# An antibody Fv against a bacterial Smr domain-containing protein

The target was a bacterial Smr domain-containing protein, possibly a single domain of it: MDLHTFAPRDLPDVVRDYLEECVTHGFREVRLIHGRGTGTQRRIVRSVLTGNPLVESFADAPPERGGWGATVVRLREGPHTAHKDR

Its site comprised the N-terminal loop and the helical stretch after it, where acidic side chains lay among hydrophobic ones.

The starting antibody Fv was: VH: EVQLQESGTELVKPGASVKISCKASGYDSTFDTVHWVKQRPEQGLEWIGYIFLKRGTAKYNEKFKVKATLTADQSSSTAYMQLNSLTSEDSAVYFCKRQLFLIDDSEYWGQGTTLTVSS VL: DIELTQSPSSLSASLGGKVTITCKASQDKESSLGWYQHKPGKGPRLLIHYVSDLQPGIPSRFRGSGSGRDYSFSISNLEGGDIATYYCLQESEIQTFGGGTKLEIK

Co-folded model of the target and the binder:
């Protein structure tokens, strides 16, 4: 998901909503593109991920997938969805 | 197939208001942004703003903050743009662009809505 | 505010030739810079995203490059179907189009 269009104050809600939609659709791994800039968006995104119960783990993307301009997120299997590989 | 349907051509008088629509079909989520772009004859493209359908939250280009109002109807997956206090400078083609975040950030464009403001 | 200075404003080129279009940003930002093709009576078409990433179905004769404030777009082996106006777009919280380049093929 490319986050570049969202204002920093909106990012927490957008990210939380996105993670919920992804779990509902059976996604297990997603990539959040926040850019490199000053690191403000990255910091906000990672703060939301740290506190979110749907998140198993997260890390900077590998260089070929955006490096520290993107964050790869692994999602827990939710109680409301069957496992899907996507 | 995801398809966008914009409003048809509009002919309006100066001082009136108009509401342009952008409806998606073949897609069952509102987790997307709808951007609006203005093209005047013999001129380039100008970004007006976007609306995030899931929350109804909008962001505007400062030049259009008074001119345009962006709204959404989540139940019909339809975005709207209202243009107020119309003048001949508002005569343009208006495009909607939707970015579908659940389908790998896929981008779709409408064919445009031609607005003619004439006295 | 970011301004994009797109050059040239118009181009005339031959079939099979190559053209290059440039965009210069007023600020040094790492960017979600895209390149669009726009033909009369149709919506804009995204060709290149993230400076250099071709969209699905776009031929490799379209290329993008650049960093910092300076970006380039080229079309090789020009075809009649390439007659259009081309725009750069910088995507951030605010989106800014370049002034456009009209391409004609003689």
């Amino acid at each position: 998901m490319d986050l570049h269009t969202f204002a920093p104050r909106d990012l927490p809600d957008v990210v939380r909503d996105y993670l919920e939609e992804c779990v509902t659709h059976g996604f297990r791994e997603v990539r959040l593109i926040h850019g490199r800039g000053t690191g403000t968006q990255r910091r906000i995104v990672r703060s939301v991920l740290t506190g979110n119960p749907l998140v198993e783990s997260f890390a900077d993307a590998p260089p070929e997938r955006g490096g520290w301009g993107a964050t790869v997120v692994r999602l827990r299997e939710g109680p409301h969805t069957a496992h899907k590989d996507r | 197939e995801v398809q966008l349907q914009e409003s048809g051509t509009e002919l309006v008088k100066p001082g009136a208001s108009v509401k342009i629509s952008c409806k998606a079909s073949g897609y069952d989520s509102t987790f997307d942004t709808v951007h609006w772009v203005k093209q005047r004859p013999e001129q380039g493209l100008e970004w007006i703003g976007y609306i995030f359908l899931k929350r109804g939250t909008a962001k505007y280009n400062e030049k259009f903050k008074v001119k345009a109002t962006l709204t959404a109807d989540q139940s019909s997956s339809t975005a709207y743009m209202q243009l107020n206090s119309l003048t001949s400078e508002d005569s343009a083609v208006y495009f909607c662009k939707r970015q579908l975040f659940l389908i790998d950030d896929s981008e779709y464009w409408g064919q445009g809505t031609t607005l003619t403001v004439s006295s | 505010d970011i301004e994009l200075t797109q050059s040239p404003s118009s181009l005339s080129a031959s079939l099979g030739g190559k053209v290059t279009i440039t965009c210069k940003a007023s600020q040094d930002k790492e960017s979600s810079l895209g390149w669009y093709q726009h033909k009369p009576g149709k919506g804009p078409r995204l060709l290149i995203h993230y400076v250099s990433d071709l969209q699905p179905g776009i031929p490799s004769r379209f290329r993008g490059s650049g960093s910092g404030r300076d970006y380039s777009f080229s079309i090789s082996n020009l075809e009649g179907g390439d007659i259009a106006t081309y725009y750069c777009l910088q995507e951030s919280e605010i989106q800014t189009f370049g002034g456009g380049t009209k391409l004609e093929i003689k």

Numbering runs sequentially along each chain. Antibody residues carry VH or VL, and all others belong to the target. Every structure and binding outcome here was computed, not measured.

## CDR-H1, CDR-H2 and the helix

For binding to the target, F to V at VH position 52 with E to L at VL position 93 was predicted to be harmful relative to the start, the first template. VH F52 had rested on F6 and V14, whereas valine reached only F6, probably being too short to span both. VL L93 traded A7 for P8, and VH K54 lost its salt bridge to E21.

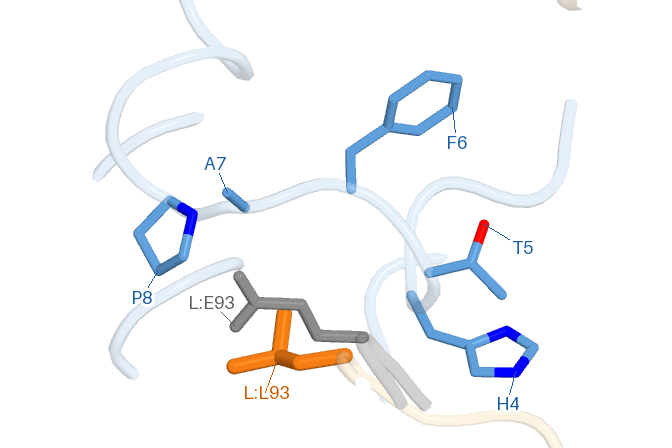
VL E to L at position 93 beside target H4 through P8, with the old side chain gray, the new one orange and target residues blue. Here and below, any dashes link polar atoms that lie close in one sampled model; the text follows the consensus of the predictions, so the two can differ.

Taken together, S to Y at position 29, F to V at 31 and F to Y at 52, all in VH, gave a variant predicted to bind more tightly than the template. VH Y52 lay against V14 and D17 and hydrogen-bonded to D17, a plausible benefit of adding a hydroxyl beside a carboxylate. VH V31 kept D17 and Y18 but released M1 and E21, while VH T30 gained a hydrogen bond to E21. VH Y29 found no steady partner. This candidate became the template.

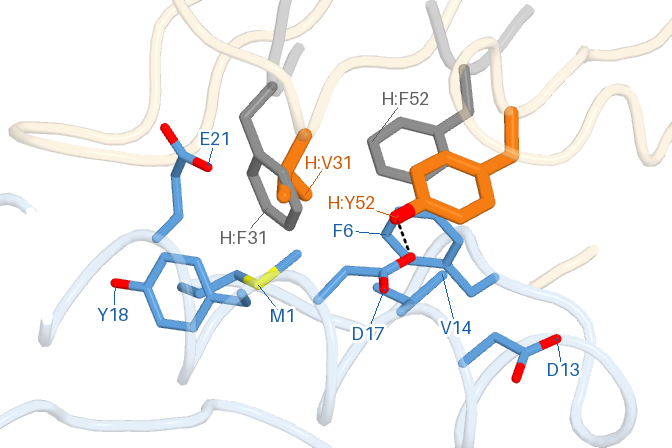
VH F to V at position 31 and F to Y at 52, with target F6, V14, D17, Y18 and E21.

## CDR-H2, CDR-H3 and the surface around F6

From what the model said, R to Y at VH position 55 with F to L at VH position 101 likely diminished binding greatly. VH R55 had lain against D13 and formed a salt bridge with D17, and VH F101 had covered M1, F6 and Y18. The candidate could not be placed reliably, so lost charge pairing and lost aromatic bulk both remained suspects.

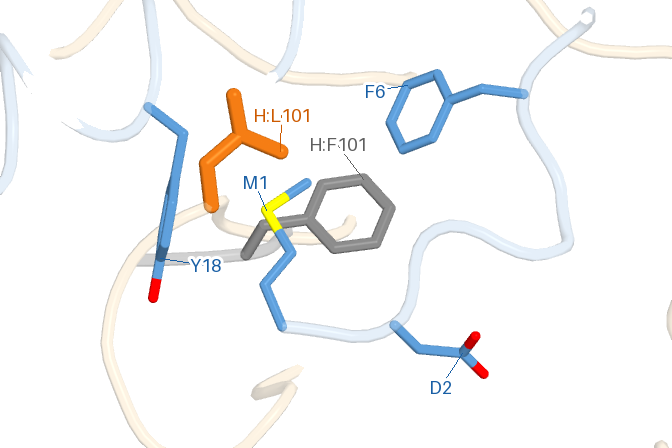
VH F to L at position 101, with target M1, D2, F6 and Y18.

Once Y to F at VH position 50 and Y to L at VH position 52 were in the sequence, predicted affinity was far lower. Both new residues packed against F6, but the hydrogen bonds from VH Y50 to D10 and the A7 backbone, and from VH Y52 to D17, disappeared. Hydrophobic contact apparently could not replace the hydroxyls.

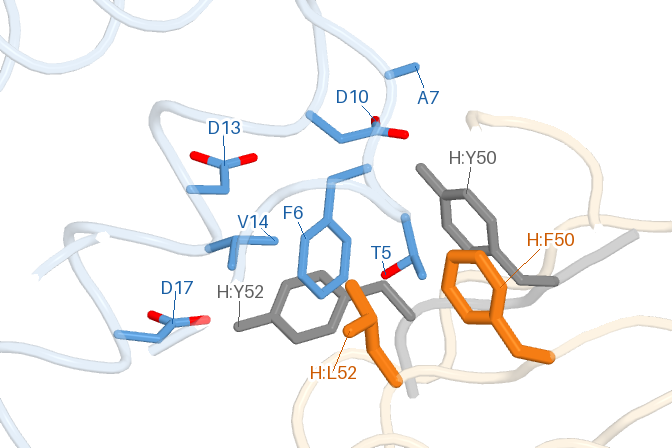
VH Y to F at position 50 and Y to L at 52, with target F6, A7, D10, V14 and D17.

With F to H at VH position 101 and L to I at VH position 102 adopted, the modelled binder held the target more tightly. Histidine kept the ring contacts with M1, F6 and Y18. Isoleucine retained E21 and F27 and exchanged H25 for Y18 and C22, perhaps seating its branched side chain better against the helix. Both were carried forward, their separate contributions unknown.

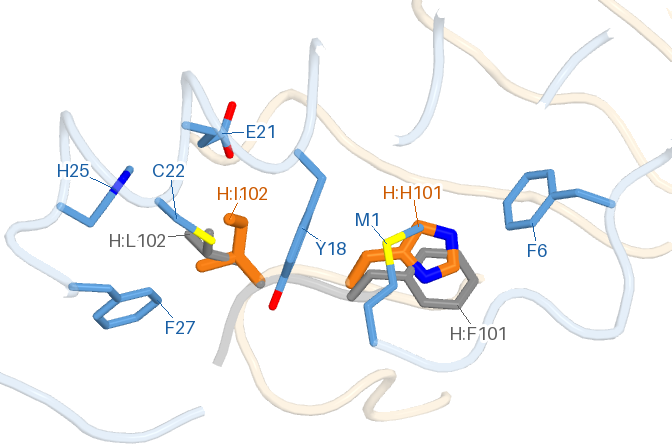
VH L to I at position 102 and F to H at 101, with target M1, F6, Y18, E21, C22 and F27.

## CDR-H2 and the light-chain loops

The next candidate carried T to I at VH position 57 and E to Q at VL position 93, and the computed outcome was an improvement. Isoleucine turned a glancing contact with D10 into real packing. Glutamine only brushed H4 through P8, though removing a negative charge may have suited this acidic site. VH Y50 moved its backbone hydrogen bond from A7 to T5. Both mutations entered the template.

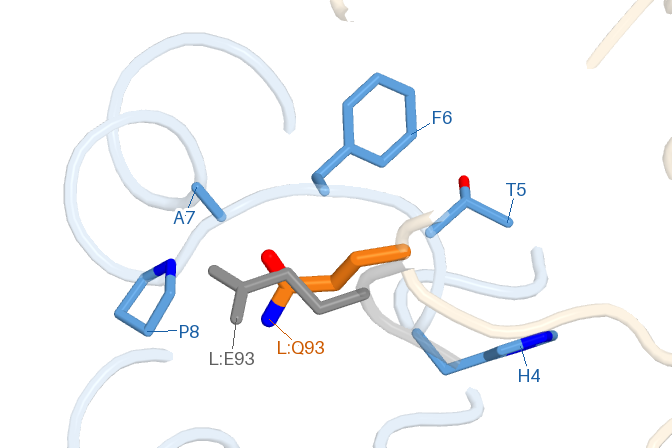
VL E to Q at position 93, with target H4 through P8.

For binding, V to M at VH position 31, Y to L at VH position 52 and E to L at VL position 30 were jointly predicted to be harmful. Methionine kept valine's partners and added a backbone hydrogen bond to E21, while VL L30 lost a faint contact with R36 and G37. VH L52 merely grazed F6 and V14 and gave up the bond to D17, making it the likeliest cause.

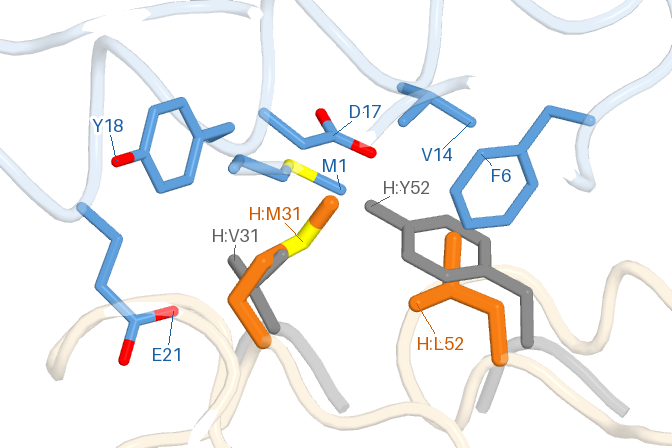
VH V to M at position 31 and Y to L at 52, with target F6, V14, D17, Y18 and E21.

As a set, S to K at position 31, S to G at 32 and E to Y at 91, all in VL, gave a variant expected to bind about as tightly as the template. The first two positions contributed little contact before or after. VL Y91 newly packed against D2 and H4 and hydrogen-bonded to D2, but VL Y50 lost its own bond to D2, so the changes may have cancelled. The template stayed.

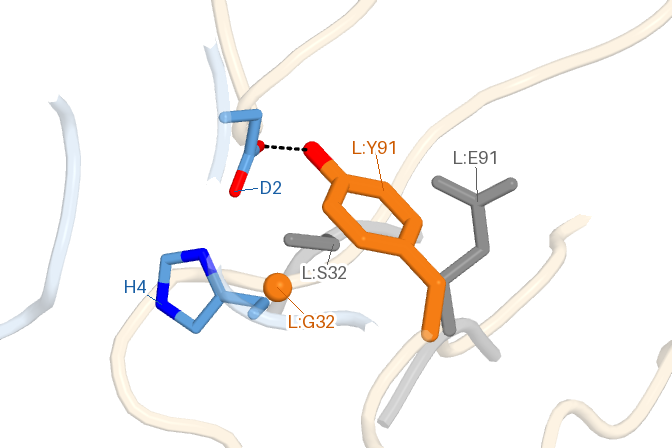
VL E to Y at position 91 and S to G at 32, with target D2 and H4.

According to the model, Y to V at VH position 52 with Q to W at VL position 93 likely weakened binding. Tryptophan settled against F6, A7 and P8 and made a backbone hydrogen bond with H4. However, valine abandoned V14 and D17, and VH Y50 lost its bond to T5, losses that seemingly outweighed the added packing.

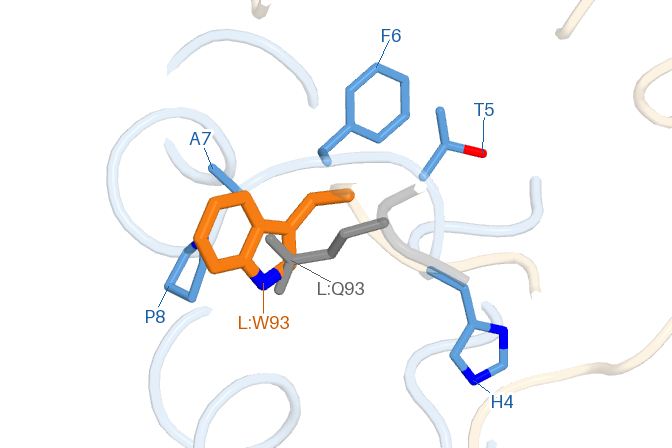
VL Q to W at position 93, with target H4 through P8.

## The rim and the N-terminal loop

With I to F at VH position 57, I to V at VH position 102 and S to T at VL position 32 in place, expected affinity was essentially unchanged. Phenylalanine extended from D10 to D13 and V14, valine added Y18 to isoleucine's partners, and threonine packed against H4. These extra contacts did not explain the flat result, and none of the mutations was kept.

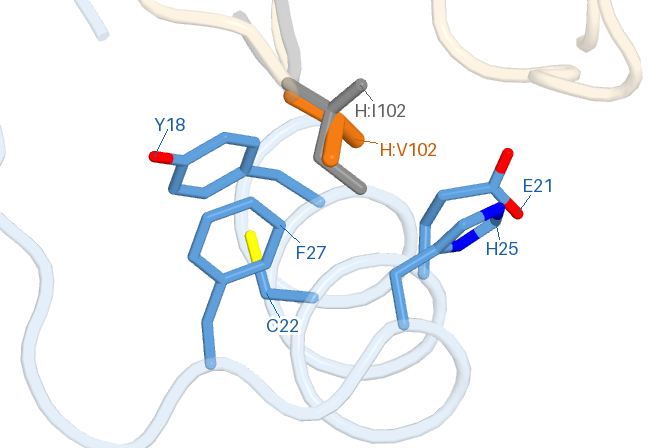
VH I to V at position 102, with target Y18, E21, C22, H25 and F27.

Given E to D at VL position 30 and E to Y at VL position 91, the modelled binder bound much as before. Aspartate brushed H4 instead of R36 and G37, and tyrosine packed against H4 where glutamate had lacked a partner. Added contact with H4 again seemed to offer little, and the template stood.

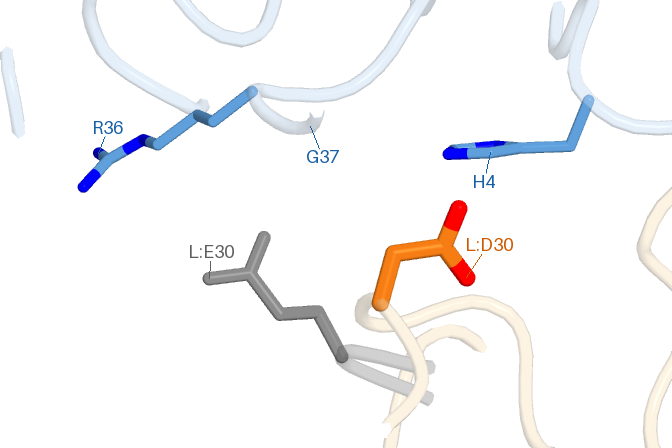
VL E to D at position 30, with target H4, R36 and G37.

Another candidate introduced T to Y at VH position 33 and Y to A at VH position 50, and the predicted outcome was a steep decline. VH Y33 packed against F6, which threonine had only skimmed, but alanine lost both F6 and the T5 backbone bond. VH T30 also released E21, and VH I57 left D10. A ring placed elsewhere apparently could not substitute for VH Y50.

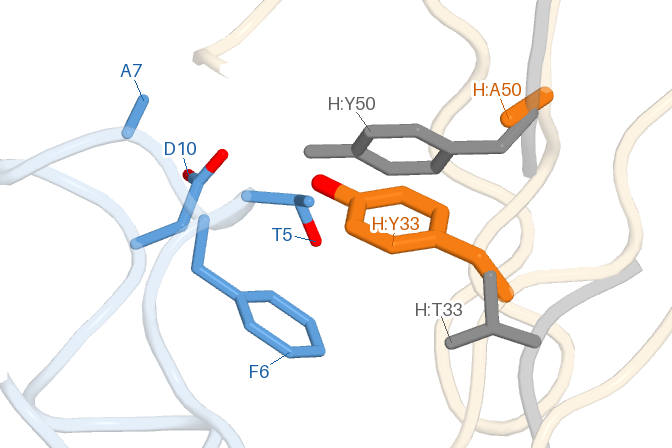
VH Y to A at position 50 and T to Y at 33, with target T5, F6, A7 and D10.

## The outer loops and CDR-H3

For binding, D to T at VH position 28 with E to D at VL position 30 was predicted to be inconsequential. Threonine gave up the hydrogen bond to H25, only grazing it and E21, which suggested that this peripheral bond was dispensable. VL D30 again drifted toward H4. Neither mutation was retained.

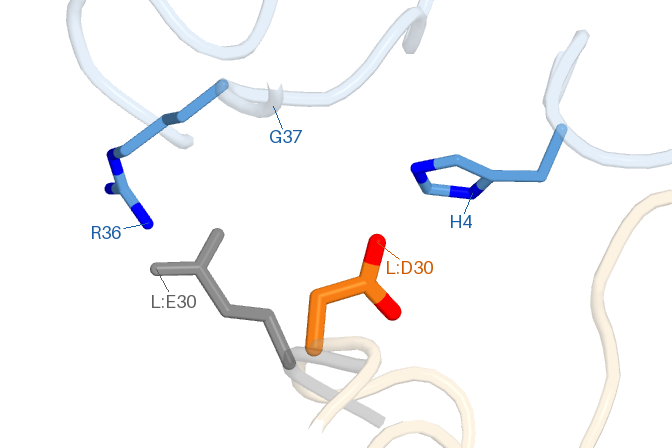
VL E to D at position 30, with target H4, R36 and G37.

Together, Q to I at VH position 99 and S to N at VL position 92 were expected to match the template's binding, and were not carried forward. Neither side chain at VH 99 held the target, and both at VL 92 just brushed H4 and T5.

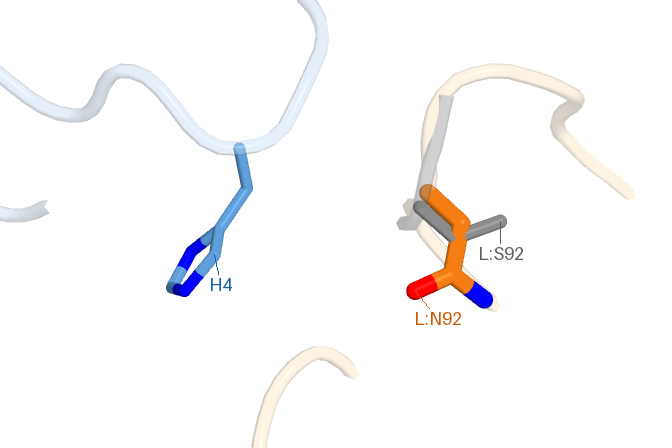
VL S to N at position 92, with target H4.

From the model, D to T at VH position 28 with T to N at VH position 30 likely had no real effect on binding. The hydrogen bonds to H25 and E21 vanished, but VH R55 gained a salt bridge to D13 and VL E30 bonded to the G37 backbone, possibly compensating. The template remained.

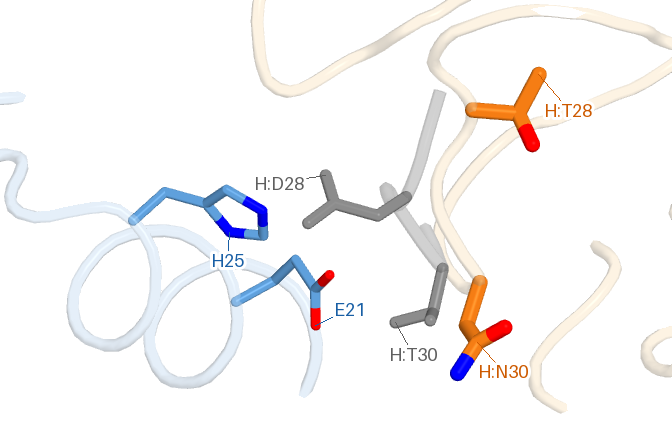
VH T to N at position 30 and D to T at 28, with target E21 and H25.

## What the target wants

The best design was the sixth candidate, with a confidently modelled interface and predicted binding far better than the start. It carried VH Y29, V31, Y52, I57, H101 and I102, plus VL Q93.

Its sequence was: VH: EVQLQESGTELVKPGASVKISCKASGYDYTVDTVHWVKQRPEQGLEWIGYIYLKRGIAKYNEKFKVKATLTADQSSSTAYMQLNSLTSEDSAVYFCKRQLHIIDDSEYWGQGTTLTVSS VL: DIELTQSPSSLSASLGGKVTITCKASQDKESSLGWYQHKPGKGPRLLIHYVSDLQPGIPSRFRGSGSGRDYSFSISNLEGGDIATYYCLQESQIQTFGGGTKLEIK

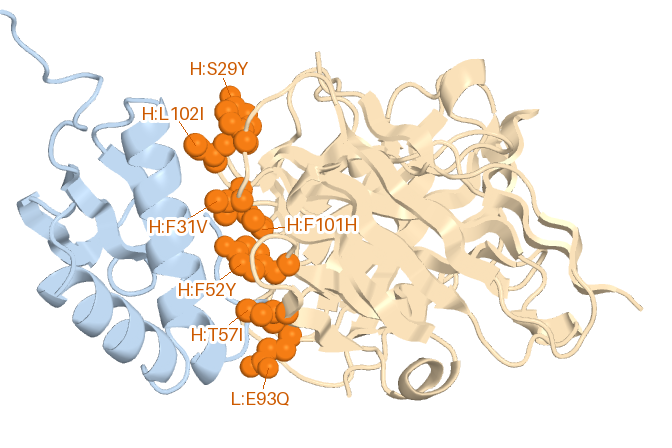
The whole complex, target pale blue and binder pale orange, with side chains that differ from the start as orange spheres.

The predictions favored tyrosines at VH 50 and 52, whose rings covered F6 and V14 while their hydroxyls bonded to the T5 backbone and D17. They also favored keeping VH R55 against the acidic D13 and D17, a ring at VH 101 near M1, and compact branched side chains at VH 31 and 102 along the helix. A hydrophobic residue at VH 57 and glutamine at VL 93 accompanied a further predicted gain. Because mutations always came in groups, each preference remained an inference.

Extra packing on H4 brought no predicted benefit, and the bonds from VH 28 and 30 appeared negotiable. The predictions argued against an aliphatic residue at VH 52, loss of tyrosine at VH 50, and replacing VH R55 and the VH 101 ring together.